The target is a DUF1330 domain-containing protein.

Target sequence: MPKGYVIITEDIKDPAGMAEYAKAAGPTMGGATILAVDQKAEVVEGTWHGTQTVVLEFPSVEAAREWYFSDAYQAAAKIRQSVADCNGVILSGFSS

Starting antibody Fv, with heavy (H:) and light (L:) chains each numbered sequentially: VH: EVQLQESGPSLVKPSQTLSLTCSVTGDSNSYNEWNWIRKFPGNKLEYMGYIDYSGDTYYSPSLKSRISITRDTSKNQHYLQLNSVTSEDTATYYCASNLLLFYRFYFYWGQGTTLTVSS VL: DIVMTQSHKFMSTSVGHRVSITCKASQDIRILVAWYQQKPGQSPKLLIYWADTRHTGVPDRFTGSGSGTDFTLTISNVQSEDLADYFCQQAYDENPTFGGGTKLEIK

Backbone model:
Amino acid sequence: MPKGYVIITEDIKDPAGMAEYAKAAGPTMGGATILAVDQKAEVVEGTWHGTQTVVLEFPSVEAAREWYFSDAYQAAAKIRQSVADCNGVILSGFSS
Amino acid sequence: EVQLQESGPSLVKPSQTLSLTCSVTGDSNSYNEWNWIRKFPGNKLEYMGYIDYSGDTYYSPSLKSRISITRDTSKNQHYLQLNSVTSEDTATYYCASNLLLFYRFYFYWGQGTTLTVSS
Amino acid sequence: DIVMTQSHKFMSTSVGHRVSITCKASQDIRILVAWYQQKPGQSPKLLIYWADTRHTGVPDRFTGSGSGTDFTLTISNVQSEDLADYFCQQAYDENPTFGGGTKLEIK
């Protein structure tokens, strides 16, 4: 079963509020592996949105979707969106 | 787990430069910032500054004119220099790391090294 | 600078009792406070972060509470090994500041 990936870029407007997001989101993250949280991504071509890039891995795209749209994560996501301008995507990996 | 160990002289004369080394061992791949903190006689703590994974530094405003933090990533070490010391710089010096990437300024502390500034 | 004030420099208690150590910030820092324990001859160890979240391995008799400006570390069922200096630290801005510490003595 292919892995699912979530990439979120965050243009952080309120750094203190991001800590409250992290506290709210933490309990929802049991099915995820955090692959990267980088505040200084090197832009090698084009333009890149945000001051922070997060890469998450899930056992499947379906697991990533269940997490993202869960009531618990969506409550945390509202906090994130109130303190940062965000872009987000869900990606499918290849079959192993 | 990560281990932090400070090393350097225990005595420095006034007007000289204090130089300390922090050696990092163990699993440190989750730590992005390497910090220095000192504790004065009388138990007051002062944050001194950090160097991060990209080599960028931050220095406390009260120390900015005298402090330098550098690193050697191949040795897993970072270094504190404090110029023009006086007896008021006598303290226990700690290096510290952030325990997780998201937890800025929630510190895991080294063992500490006491440094005296005296003639 | 954000000033962190611990109004009691010393507190005394007995094994099995309960003690609360307070910390006040000079401005609203939301939940962005940490509590450390420093036993004699040792370096500080993180107990609590985000006001009420226990760090891994910290016994549940240590609890944190508060938000905004007023924060409390409560130690229930105090043990003899809890003899230590306890201090708070704000993590709100890029220049962390520390409380003056509260030394807990066990009779």

All structures and binding effects described here are computer predictions, and none has been measured.

Which is predicted to bind more strongly, the starting design or H:Phe102Ile, which replaces a CDR-H3 ring resting on target Ile34 and Val37? Neither; they look equivalent, and the starting design remains the working design. The isoleucine settles against target Ala22, while H:Asp56 gains packing against target Lys40 and H:Ser54 loses its hydrogen bond to that lysine. One hydrophobic contact may simply make up for another.

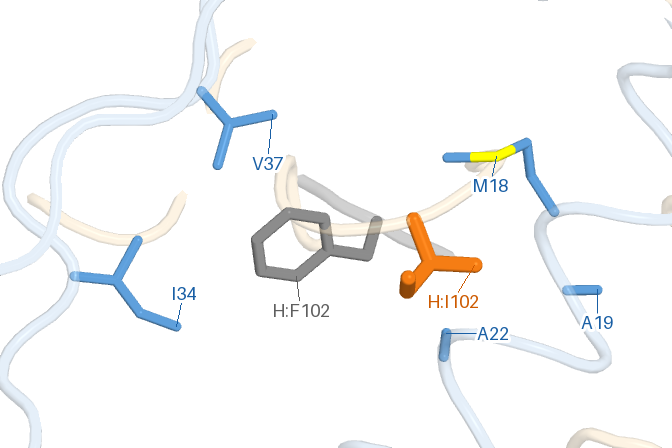
H:Phe102Ile near target Ala22, Ile34 and Val37, with the old side chain gray, the new one orange and target residues blue. Each close-up shows one of several predicted models, with close polar atoms joined by dashes; the text goes by what most predictions agree on, which may be fewer bonds.

How does predicted affinity change with H:Leu99Arg and H:Tyr103Glu in CDR-H3 plus L:Ala91Gly in CDR-L3, where none of the old residues steadily touches the target? It rises, and this mutant becomes the working design. The new residues make no steady contact either, so the interface does not explain the gain. Loop shape might be involved, but no single substitution can be credited.

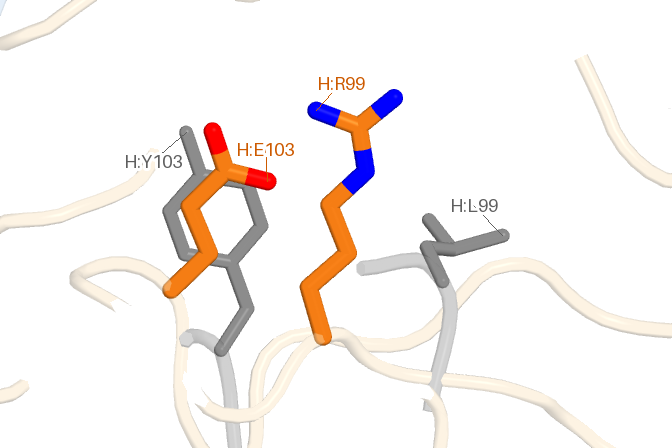
H:Tyr103Glu and H:Leu99Arg, with no target residue close enough to draw.

H:Asp52 in CDR-H2 forms a salt bridge with target Lys40, H:Arg104 grazes target Gln39, and L:Tyr92 lies against target Ala16. How do H:Asp52Ser, H:Arg104Tyr and L:Tyr92Gly together look for binding? Very poor; predicted binding deteriorates sharply, and the mutant is dropped. The serine has no steady partner, the new tyrosine only brushes target Met18 and Gln52, and the glycine hardly reaches Ala16. H:Tyr53 also shifts from target Asp38 to Val37. Losing both a charge pair and a packing ring could account for the decline.

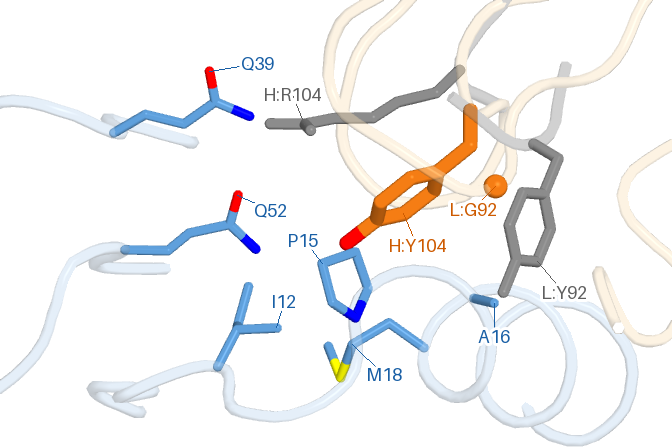
H:Arg104Tyr and L:Tyr92Gly near target Ala16, Met18, Gln39 and Gln52.

Is a mutant with H:Asp52Asn, H:Phe102Leu and L:Leu32Glu expected to bind less well, given that the old residues respectively pair with target Lys40, rest on Ala22, and cover Ala16 and Ala19? Yes, far less well, so the working design stays. No reliable binding pose emerges. Neutralizing the lysine's partner and placing a charge against small nonpolar helix residues are both plausible causes.

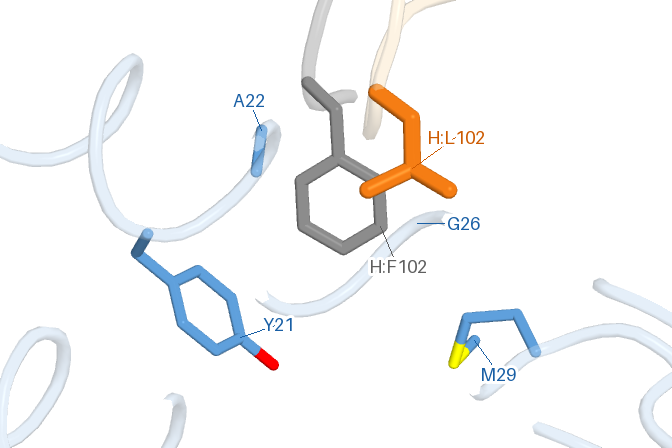
H:Phe102Leu near target Tyr21, Ala22, Gly26 and Met29.

Which should bind more strongly, the working design or a mutant with H:Phe102Leu, L:Ile31Phe and L:Tyr92Leu, at positions packed against target Ala22, Glu20 and Ala16 respectively? The working design is predicted to be stronger and is kept. L:Phe31 spreads across target Ala19, Glu20 and Lys23, and L:Trp50 gains a backbone hydrogen bond with Lys23. However, both leucines barely reach the target, and H:Tyr31 leaves target Val37. These losses may outweigh the broader light-chain contact.

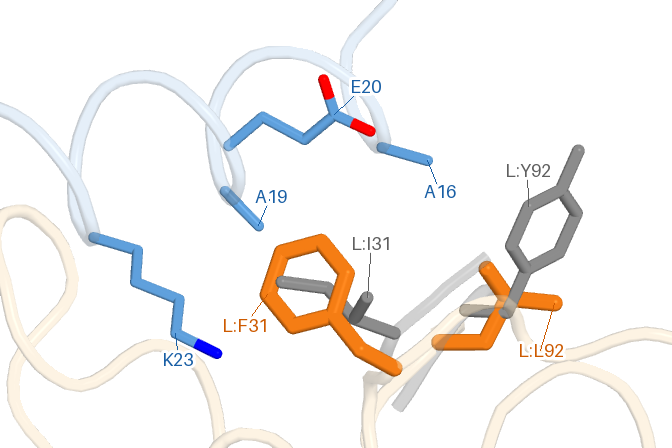
L:Ile31Phe and L:Tyr92Leu beside target Ala16, Ala19, Glu20 and Lys23.

What does H:Arg104Lys, at a CDR-H3 residue that just brushes target Gln39, do to predicted affinity? It holds steady, and the arginine is retained. Lysine keeps the positive charge and the same faint contact, which suggests that this peripheral position does not need arginine's guanidinium group.

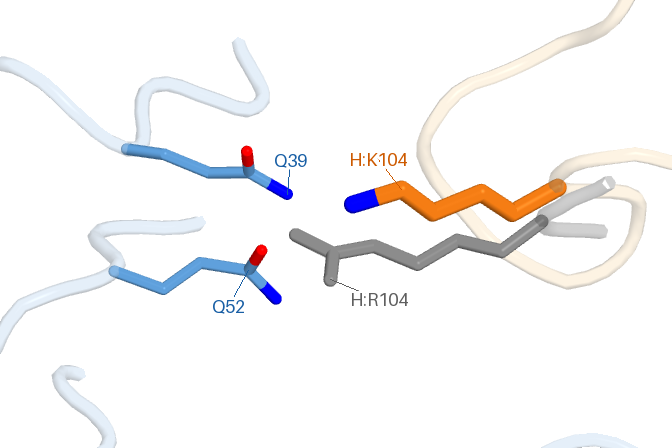
H:Arg104Lys near target Gln39 and Gln52.

How does L:Asp52Ser look for binding, at the CDR-L2 aspartate that forms a salt bridge with target Lys23? Very poor; modelled binding falls steeply, and the substitution is discarded. The mutant cannot be placed on the target with confidence. Serine is polar but uncharged, so it probably cannot stand in for a carboxylate beside the lysine.

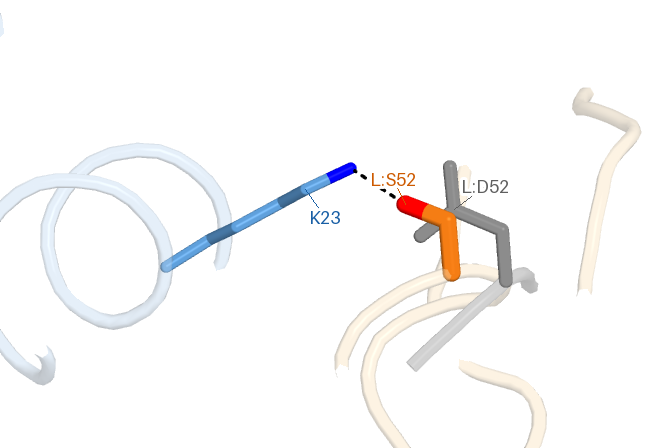
L:Asp52Ser beside target Lys23.

Is H:Tyr106Phe, at a CDR-H3 residue with no lasting target contact, predicted to bind less well than the working design? No, it is predicted to bind better, and it becomes the new working design. The phenylalanine also stays off the target, so contacts offer no explanation. Removing the hydroxyl might alter how the loop packs within the antibody.

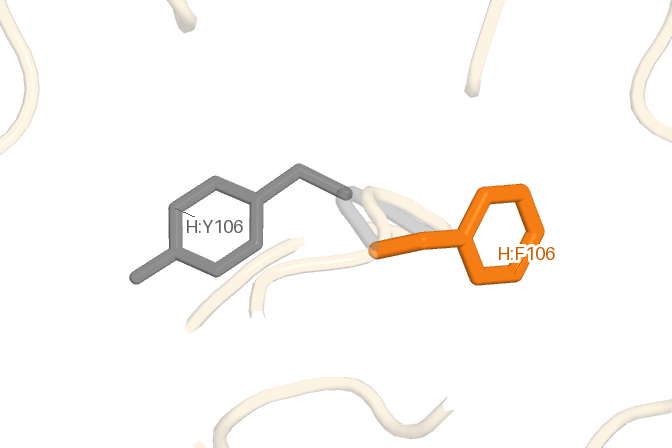
H:Tyr106Phe, with the old binder laid onto the new pose and no target residue near enough to draw.

H:Leu101 rests on target Val37, L:Arg30 pairs with target Asp14 and lies against Ala16, and L:Thr53 skims target Lys23. Which ranks higher, the working design or a mutant with H:Leu101Trp, L:Arg30Asn and L:Thr53Gln? The working design is predicted to bind far more strongly and stays. The mutant's pose is too uncertain to read. Asparagine cannot keep the salt bridge, and tryptophan may crowd the target, but their effects cannot be separated.

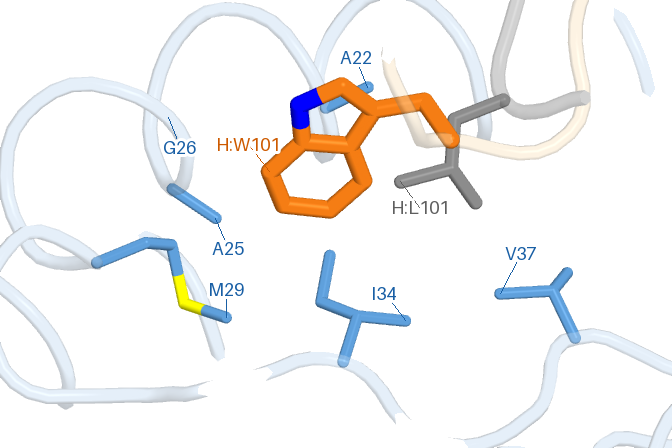
H:Leu101Trp near target Ala22, Met29, Ile34 and Val37.

How does predicted affinity respond to H:Tyr31Asn, which replaces a CDR-H1 ring packed against target Val37? It rises, and the substitution joins the working design. The asparagine hydrogen-bonds to the backbone of Val37. This residue lies in a strand, whose available backbone groups may suit a small amide better than a bulky ring.

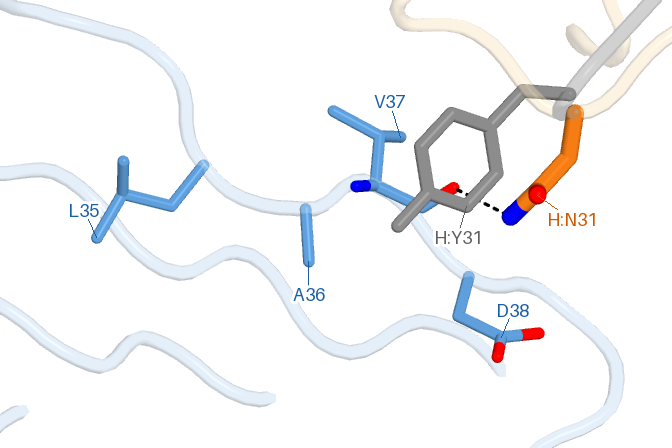
H:Tyr31Asn beside target Leu35, Ala36, Val37 and Asp38.

How does H:Arg99Lys look for binding, given that this CDR-H3 arginine has no steady target contact? Poor; predicted binding deteriorates, and the arginine stays. Lysine makes no steady contact either, leaving the result unexplained at the interface. Since both are positive, arginine's shape or hydrogen bonding within the antibody may matter.

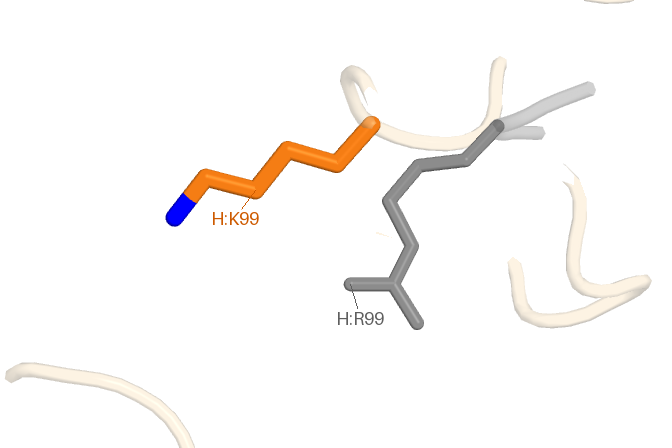
H:Arg99Lys, with no target residue close enough to draw.

H:Asp56 forms a salt bridge with target Lys40, L:Ile31 lies against target Glu20, and L:Thr53 grazes target Lys23. Is the mutant with H:Asp56Asn, L:Ile31Val and L:Thr53Tyr expected to bind less well? Yes, much less well, and it is set aside. No dependable pose is found. Removing a negative charge beside Lys40 is a likely contributor, though the shorter valine or larger tyrosine could also be responsible.

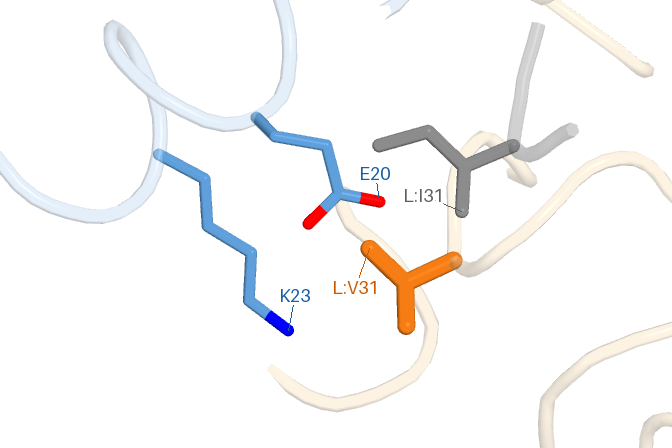
L:Ile31Val near target Glu20 and Lys23.

Which is predicted to bind more strongly, the working design or H:Asp52Tyr, which replaces an aspartate salt-bridged to target Lys40? The working design, by a wide margin, so it is kept. The tyrosine packs against target Asp38 and Lys40 and hydrogen-bonds to Asp38 and the backbone of Gln39 and Lys40. Meanwhile, H:Asn31 loses its bond to the Val37 backbone, although H:Asn32 picks one up, and H:Tyr53 loses its bond to the Gln39 backbone. The added contacts apparently cannot replace the charge pair, which fits the poor predictions for the mutants carrying serine or asparagine here.

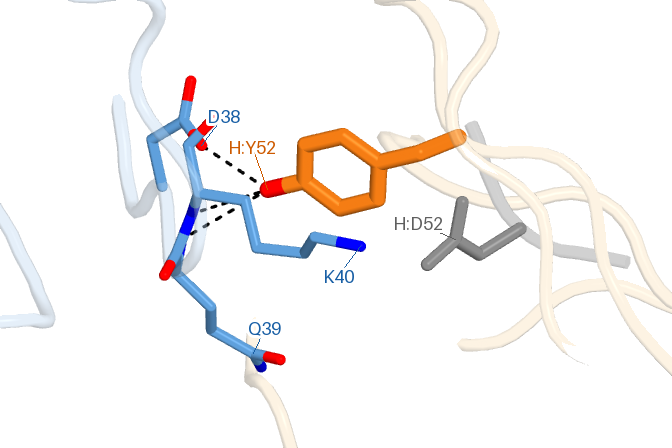
H:Asp52Tyr beside target Asp38, Gln39 and Lys40.

What happens to predicted affinity with L:Asp52Leu, at the aspartate paired with target Lys23? It falls sharply, and the aspartate stays. The model finds no convincing pose. Leucine is close to aspartate in shape but nonpolar, and serine also fares badly, so the missing negative charge is the likely common cause.

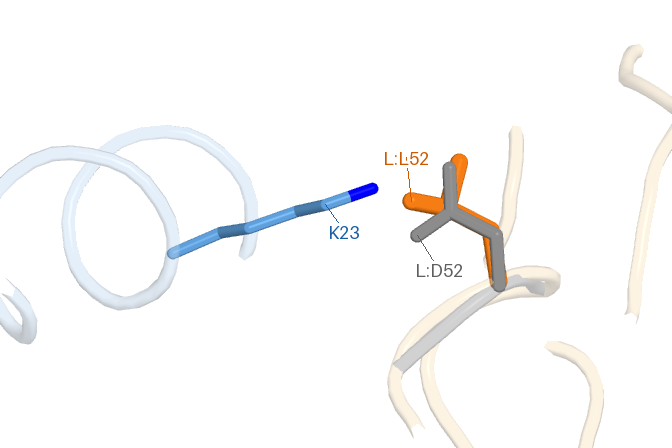
L:Asp52Leu near target Lys23, with the mutant laid onto the earlier design's pose.

H:Phe102 now rests on target Met18, L:Arg30 pairs with target Asp14 and touches Ala16, and L:Leu32 covers target Ala16 and Ala19. How do H:Phe102Leu, L:Arg30His and L:Leu32Asn look for binding? Very poor; predicted binding deteriorates greatly, and none is adopted. H:Leu102 moves to target Gln39 and Gln52, the histidine keeps only the Ala16 contact, and the asparagine trades its packing for a hydrogen bond to the Ala16 backbone. L:Ile31 gains contact with target Ala19 and Lys23, but this seemingly cannot offset the lost salt bridge and nonpolar cover.

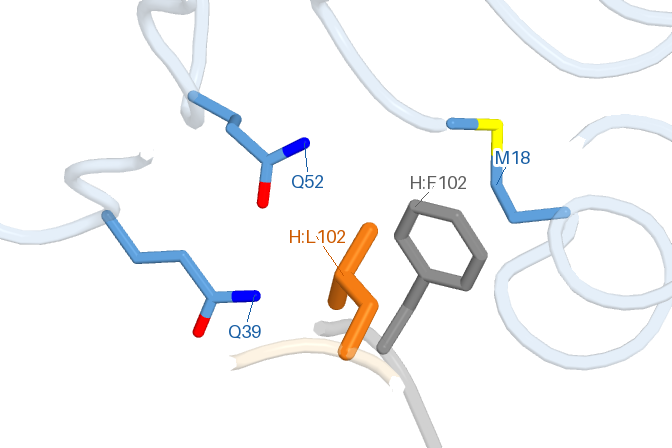
H:Phe102Leu near target Met18, Gln39 and Gln52, with the old binder laid onto the new pose.

Is L:Ile31Tyr, at the CDR-L1 residue lying against target Glu20, predicted to bind less well than the working design? Yes, far less well, so the isoleucine remains. No trustworthy pose is obtained. Tyrosine may fit poorly against the helix. Size alone is an incomplete explanation, since phenylalanine finds room here in another mutant, although that one is also predicted to be weaker.

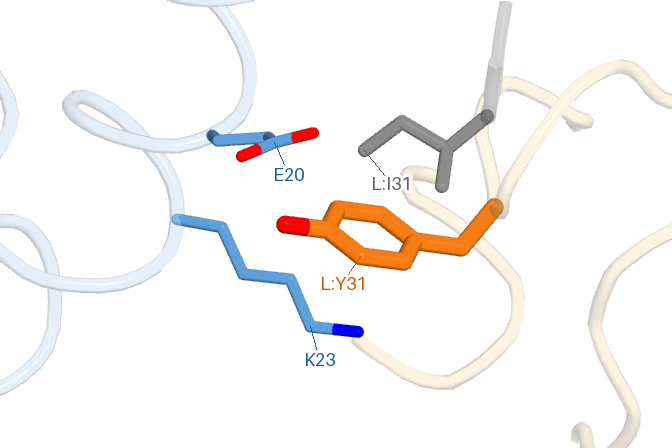
L:Ile31Tyr near target Glu20 and Lys23.

The best design overall carries H:Tyr31Asn, H:Leu99Arg, H:Tyr103Glu, H:Tyr106Phe and L:Ala91Gly. It has a confidently modelled interface and is predicted to bind far better than the starting design.

Final sequence: VH: EVQLQESGPSLVKPSQTLSLTCSVTGDSNSNNEWNWIRKFPGNKLEYMGYIDYSGDTYYSPSLKSRISITRDTSKNQHYLQLNSVTSEDTATYYCASNRLLFERFFFYWGQGTTLTVSS VL: DIVMTQSHKFMSTSVGHRVSITCKASQDIRILVAWYQQKPGQSPKLLIYWADTRHTGVPDRFTGSGSGTDFTLTISNVQSEDLADYFCQQGYDENPTFGGGTKLEIK

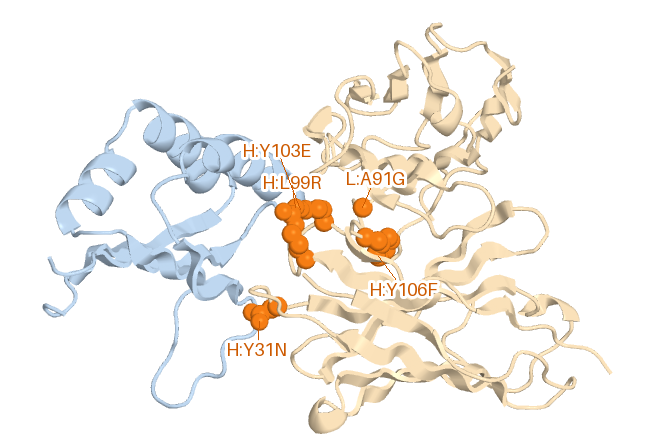
The final complex, with the target pale blue, the binder pale orange and side chains that differ from the start as orange spheres.

What does this target want from a binder? The predictions favor complementary charges: H:Asp52 and H:Asp56 for target Lys40, L:Asp52 for target Lys23, and L:Arg30 for target Asp14. Every mutant that removes one is predicted to be far weaker, though only the two Asp52 positions are tested alone.

Along the target helix, they favor hydrophobic and aromatic side chains, with L:Leu32 on Ala16 and Ala19, L:Tyr92 on Ala16, L:Ile31 on Glu20, L:Trp50 on Ala22 and Lys23, and H:Phe102 on Met18. Around the strand they favor hydrogen bonding, from H:Asn31 to the Val37 backbone and from H:Tyr53 to Asp38 and the backbone of Gln39 and Lys40. Away from the contacts, H:Arg99 is preferred to lysine and H:Phe106 to tyrosine.

The predictions argue against tyrosine at L:31 and, less directly, against polar residues at L:32 or smaller ones at L:92. Above all, they disfavor giving up a salt bridge, even for a side chain that touches more of the target.